The target is the outer membrane lipoprotein carrier protein LolA from Aliidongia.

Target sequence: MLAASVFSRPAHASDSFASLPYRSLLESVTTFLDAPPEKRSRLALLQRLRPDGDNLVARPLTMTIQAKSGPIEIPVADDNSFVLPVDDRLKDENPPVITNQPKGTLSLQVGVRILLPQTTHYAYSEFAEGVRQANAMTKRFAGMLWLFSQTADSVILRFYRPERQMLRIAAADGALTLIADDSGTIFVRLDKKLIDENPMMDLSEPALDALPAVSSR

Starting minibinder sequence: MTAKEIVDKMTEEELKELKKKLEEEYVETGKYIGKDGNLYINLDGGYPSTKYLLEAVENALENKRKKQ

This is the structural model for those sequences.
Amino acid sequence: MLAASVFSRPAHASDSFASLPYRSLLESVTTFLDAPPEKRSRLALLQRLRPDGDNLVARPLTMTIQAKSGPIEIPVADDNSFVLPVDDRLKDENPPVITNQPKGTLSLQVGVRILLPQTTHYAYSEFAEGVRQANAMTKRFAGMLWLFSQTADSVILRFYRPERQMLRIAAADGALTLIADDSGTIFVRLDKKLIDENPMMDLSEPALDALPAVSSR
Amino acid sequence: MTAKEIVDKMTEEELKELKKKLEEEYVETGKYIGKDGNLYINLDGGYPSTKYLLEAVENALENKRKKQ
Repeated sequence: MLAASVFSRPAHASDSFASLPYRSLLESVTTFLDAPPEKRSRLALLQRLRPDGDNLVARPLTMTIQAKSGPIEIPVADDNSFVLPVDDRLKDENPPVITNQPKGTLSLQVGVRILLPQTTHYAYSEFAEGVRQANAMTKRFAGMLWLFSQTADSVILRFYRPERQMLRIAAADGALTLIADDSGTIFVRLDKKLIDENPMMDLSEPALDALPAVSSR
Repeated sequence: MTAKEIVDKMTEEELKELKKKLEEEYVETGKYIGKDGNLYINLDGGYPSTKYLLEAVENALENKRKKQ
């Protein structure tokens, strides 16, 4: 019953760990896959656990499906993201998916990653279309709540090697160069003029990851 | 557009319907919009942004009653 908690010190007060039924996690997967393929062609589903206050009580974060067939561990990446195994038997059983964090300390972030070409030379429209699809998918996830969601207007690029990564945009009125920060990311706010122009871009290496983002106001 | 800007443009009837749907969504799914604008599902409870959205709607309804 507490097999997953043996590797972490469970909190006394709750007597239980943060969890969701399998079908609750499956809902965003289903919503994503129900979208027509052309409306998600530039997207991958992102499911990520977010602790309250950005502090994990037990480290590392673990997720386990407590299936009748026995526990199934879901690998959790360094950014707390995971890929839910999709299985009709698990859907029918609807087992609990249990973490090693105290009850009441976690939320699931539901979003998308933008799939960019795995090359170093492509058009600005790859960013623009990715963000457009991401915003539309966010409305599908949010349902009624979409009225209160923010519209992404930016892309965060992450690179495998963090040092001296750059993005060059060959704009008509002069090239623009963006340099990665200390964490190896480049924040690209989309510019309507550049969207209309659709200039070519060059990257120092292919981006490892790309996320839609909202610029500060 | 902010949540306040959106709800301030709604009629009393629209606000009542929105309130009902937000209450149902919170009870059924645990879904909320975080302060960063992203969608979240609360695993076991807490203070989700749905509560904050409900406050905005309730404030707008209160303001409309004060004009009567």

All structures and binding effects here are computed rather than measured, so they may be mistaken.

## Mutant 1: L39Q+L43E

The L39Q+L43E mutant is predicted to bind more weakly than the parent sequence, here the starting design. Binder L39 rests against target V110, F141 and A142, while binder L43 nestles among target L20, L106 and L108. Polar side chains probably suit these greasy patches poorly, but the mutant cannot be placed reliably and neither change is isolated.

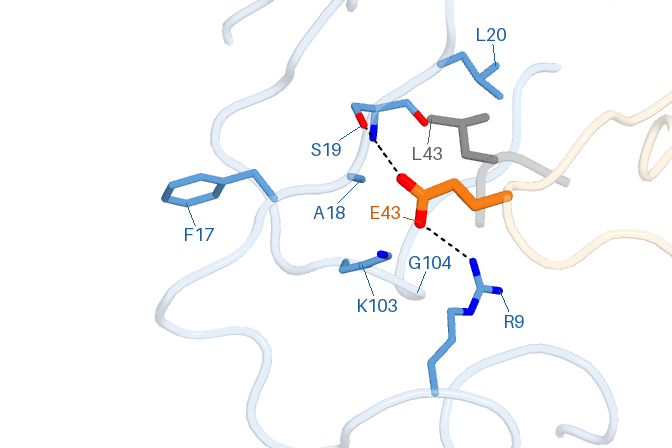
L43E near target F17, A18, S19, L20 and K103, with the old side chain gray, the new one orange and target residues blue. Each close-up shows one of several predicted models, with close polar atoms joined by dashes; the text goes by what most predictions agree on, which may be fewer bonds.

## Mutant 2: K31F+N42E

With K31F+N42E, modelled binding is weaker. Phenylalanine cannot keep binder K31's salt bridge to target E27, and glutamate adds a negative charge where binder N42 only brushes the target. Either could matter, and the mutant's placement is uncertain.

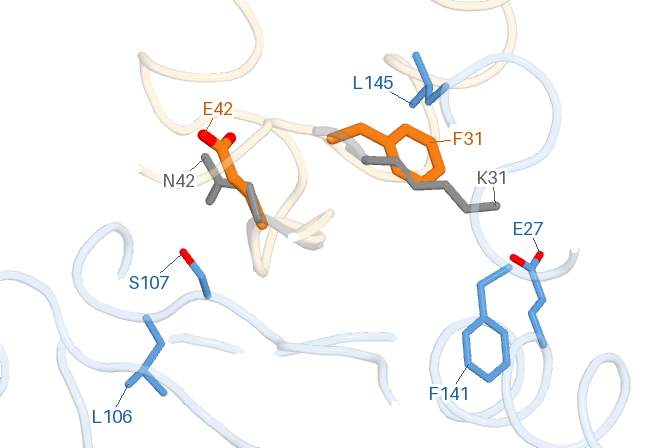
K31F+N42E with target E27, L106, S107, F141 and L145.

## Mutant 3: G37L+I41T

The G37L+I41T mutant is expected to hold the target less tightly. In the binder's second strand, I41 pairs its backbone with target L108 and contacts target V110. Threonine offers less hydrophobic surface, and leucine may not tolerate the backbone shape of binder G37. Without a dependable model of the complex, both remain guesses.

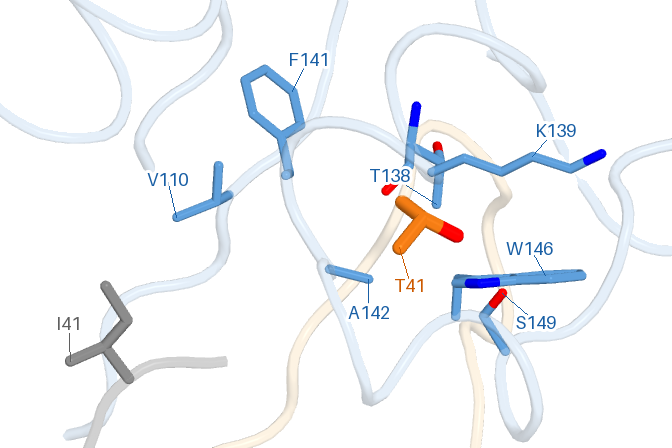
I41T laid onto the parent's pose, near target V110, F141, A142 and W146.

## Mutant 4: N42R

The N42R change is predicted to help binding. Asparagine at this second-strand position only grazes the target, whereas arginine forms a salt bridge with target D52 and a hydrogen bond to the backbone of target G104. Length and positive charge probably explain the gain, which also fits glutamate's poor showing in mutant 2. N42R joins the parent sequence.

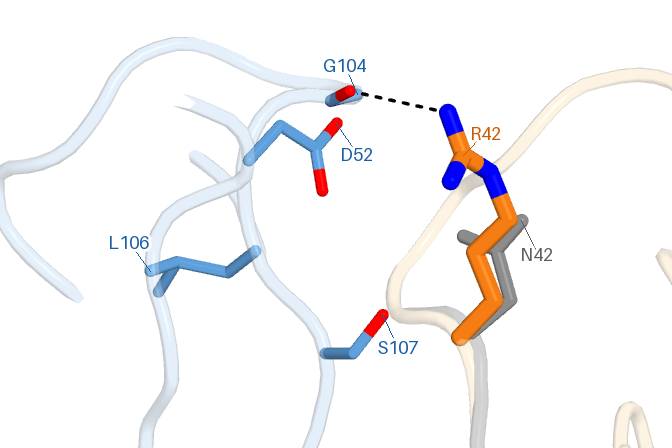
N42R with target D52, G104, L106 and S107.

## Mutant 5: K31L+I33D

Built into the new parent sequence, K31L+I33D loosens predicted binding. In the binder's first strand, I33 lies against target L145, F148 and S149, and aspartate keeps only the S149 contact. Binder K31, only weakly engaged in this parent, gives way to a leucine touching target A142 and L145. Losing isoleucine's hydrophobic contacts plausibly outweighs that gain.

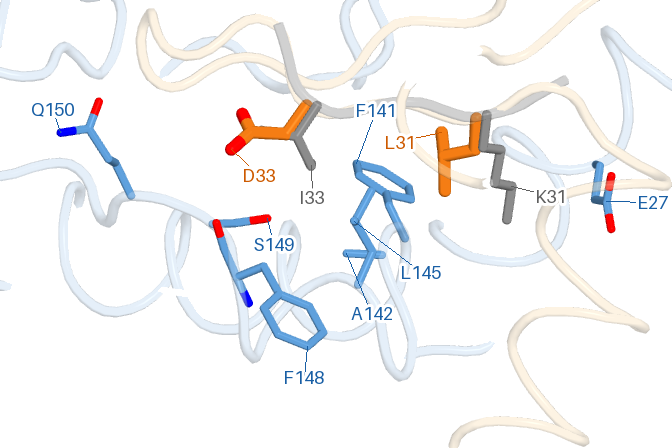
K31L+I33D with target E27, A142, L145, F148 and S149.

## Mutant 6: L39Y+D44N

Predicted engagement of the target intensifies greatly with L39Y+D44N. Binder Y39 keeps leucine's backbone pairing with target V110 and its contacts with target F141 and A142, now using an aromatic ring. In the binder loop, N44 adds hydrogen bonds to target F17, S19 and G104, probably helped by an amide that can donate where aspartate only accepts. Their contributions cannot be separated, and both changes are carried forward.

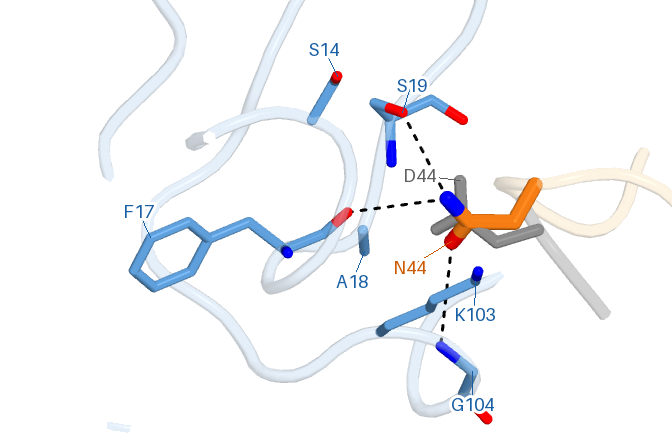
D44N with target F17, A18, S19, K103 and G104.

## Mutant 7: A3K+Y26W

Against the parent sequence, A3K+Y26W is computed to bind far more weakly. Binder position 3, in the first helix, still touches target F148. In the second helix, tryptophan contacts target M144 and L145 but loses binder Y26's hydrogen bond to the M144 backbone. Binder G37 also loses its backbone bond to target Q150. The tyrosine hydroxyl may matter, though this pair cannot establish that.

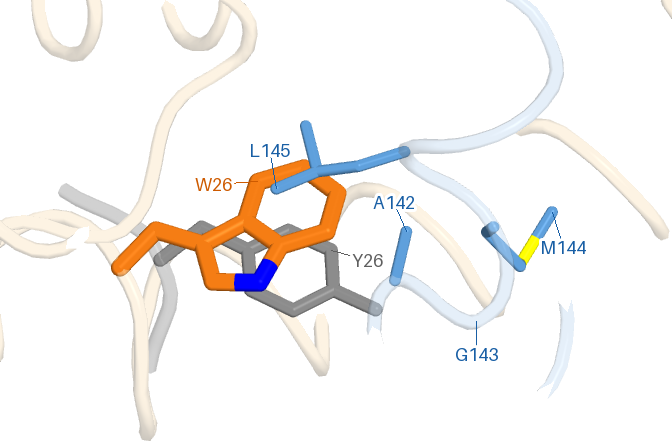
Y26W with target A142, G143, M144 and L145.

## Mutant 8: E14D+V27I

With E14D+V27I, the binder is predicted to bind more strongly. Both changes lie in its second helix, where position 14 only skims target M144 and position 27 makes no lasting contact, before or after. The contacts do not explain the gain. Both changes enter the parent sequence.

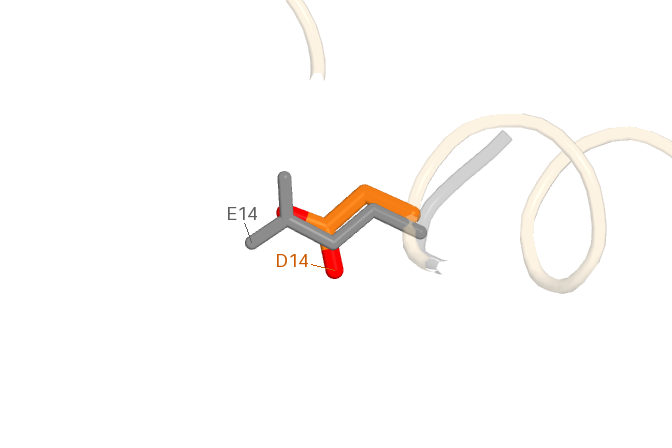
E14D, with no target residue close enough to draw.

## Mutant 9: A3K

The A3K mutant is expected to bind about as tightly as the parent sequence. Lysine touches target F148 as alanine does, perhaps through its hydrocarbon stem. This points toward Y26W as the problem in mutant 7, although the parent has since changed. A3K is not kept.

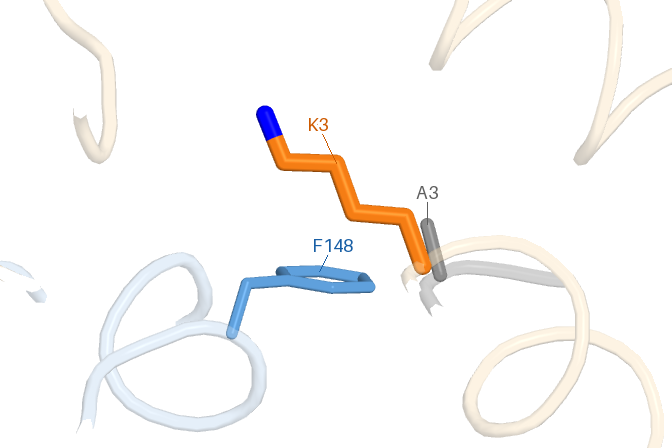
A3K with target F148.

## Mutant 10: T11S

The T11S change is roughly neutral for predicted binding. Neither residue, in the loop between the binder's first two helices, stays in contact with the target, so losing a methyl group probably matters little. The parent sequence keeps T11.

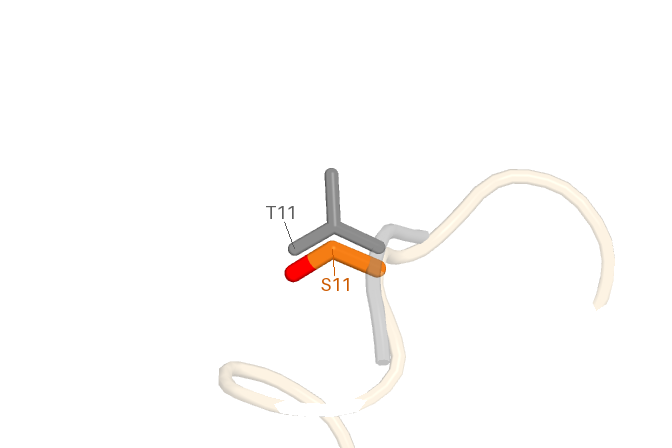
T11S, with no target residue near enough to show.

## Mutant 11: K31G

Introduced alone, K31G sharply loosens modelled binding. The salt bridge to target E27 disappears, leaving a glancing contact with target L145. Hydrogen bonds from binder G37 to target Q150 and binder R42 to target G104 also go. Glycine may therefore both remove a useful charge and unsettle the first strand.

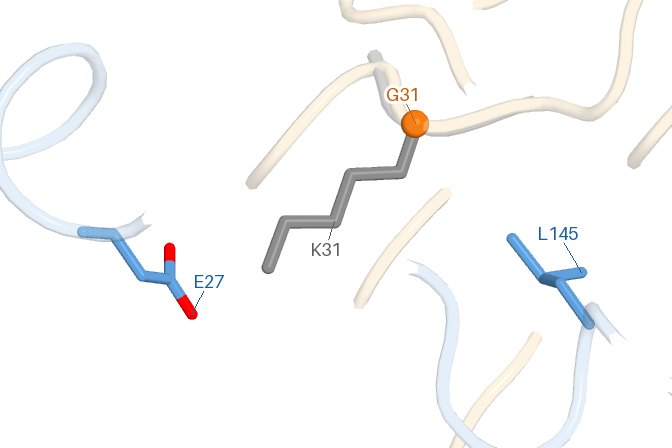
K31G with target E27 and L145.

## Mutant 12: A3K+E28D

Computed engagement wanes markedly with A3K+E28D. Binder position 3 leaves target F148 for W146, L147, S149 and T151, and binder L18 also loses F148. Binder position 28 has no stable target contact either way. Since A3K alone is neutral, E28D or the combination seems responsible, perhaps because aspartate supports the second helix less well.

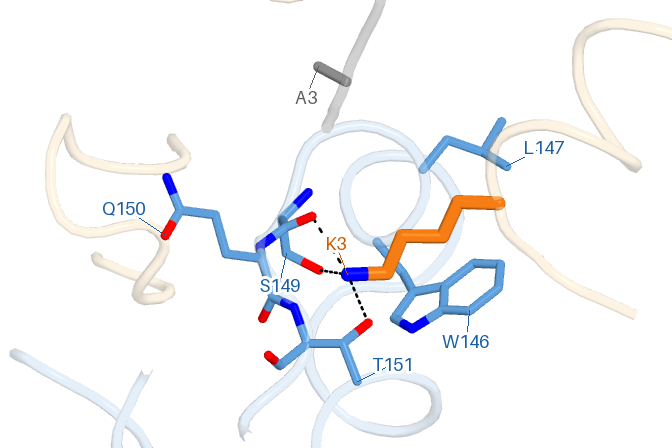
A3K with target W146, L147, S149 and T151, with the old binder laid onto the new pose.

## Mutant 13: L18V+L43V

The L18V+L43V mutant is predicted to bind far more weakly than the parent sequence. Binder L18, in the second helix, leans on target M144 and F148, while binder L43 occupies the patch around target L20, L106 and L108. Valine is hydrophobic but shorter, so it may fail to fill either site. The mutant's placement is too uncertain to check this.

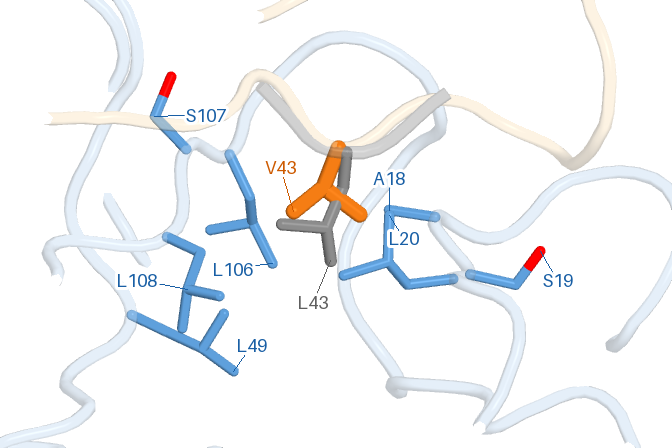
L43V with target A18, L20, L49, L106 and L108.

## Mutant 14: Y26W+R42A

With Y26W+R42A, modelled binding is much weaker. Alanine gives up arginine's links to target D52 and G104, and tryptophan again lacks the hydrogen bond to target M144. Both losses agree with earlier mutants, but their shares are unknown.

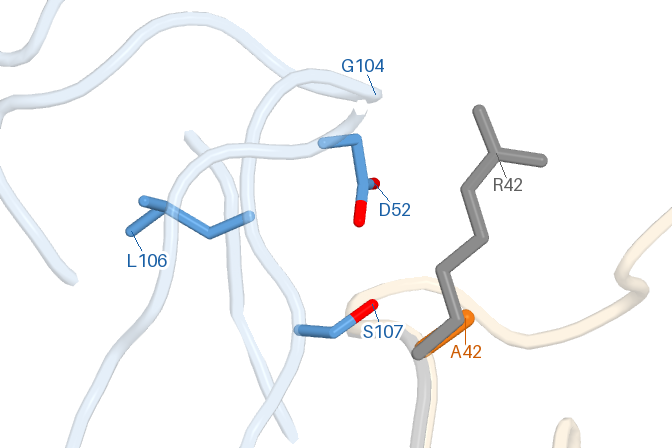
R42A with target D52, G104, L106 and S107.

## Mutant 15: G46F+Y47D

The G46F+Y47D mutant is expected to bind more tightly. Neither binder loop position touches the target consistently, before or after, so the contacts leave this gain unexplained. Both changes are kept.

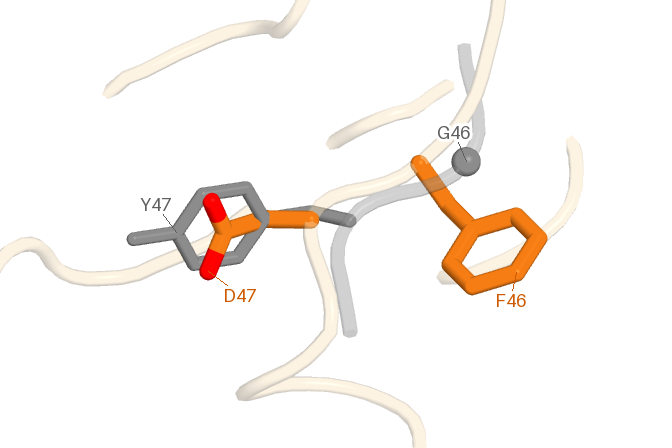
G46F+Y47D, with no target residue close enough to draw.

## The resulting design

Mutant 15 is the best design overall. It carries E14D+V27I+L39Y+N42R+D44N+G46F+Y47D and is predicted to bind far better than the start, with a confidently modelled interface.

Final sequence: MTAKEIVDKMTEEDLKELKKKLEEEYIETGKYIGKDGNYYIRLNGFDPSTKYLLEAVENALENKRKKQ

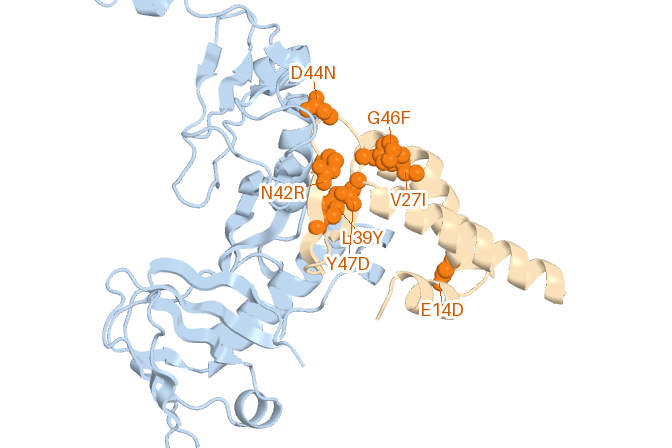
The final complex, with the target pale blue, the binder pale orange and side chains that differ from the start as orange spheres.

## What this target wants

The predictions favor a binder whose backbone at positions 39, 41 and 43 pairs with target V110, L108 and L106, presenting tyrosine, isoleucine and leucine to the hydrophobic surface. Beside them, they favor a long, positive side chain at binder 42 for target D52, the only gain traced to a single change. An amide at binder 44 appears to suit the target loop around S19, though its benefit is inseparable from Y39's.

Around target M144, L145 and F148, the models favor hydrophobic cover from binder L18 and I33, with binder Y26 supplying a hydrogen bond and binder K31 meeting target E27. Binder positions 3 and 11 each tolerate the single change tried.

The predictions argue against glycine at binder 31. From paired changes only, they also caution against glutamine at 39, threonine at 41, acidic residues at 33, 42 or 43, valine at 18 or 43, tryptophan at 26 and aspartate at 28.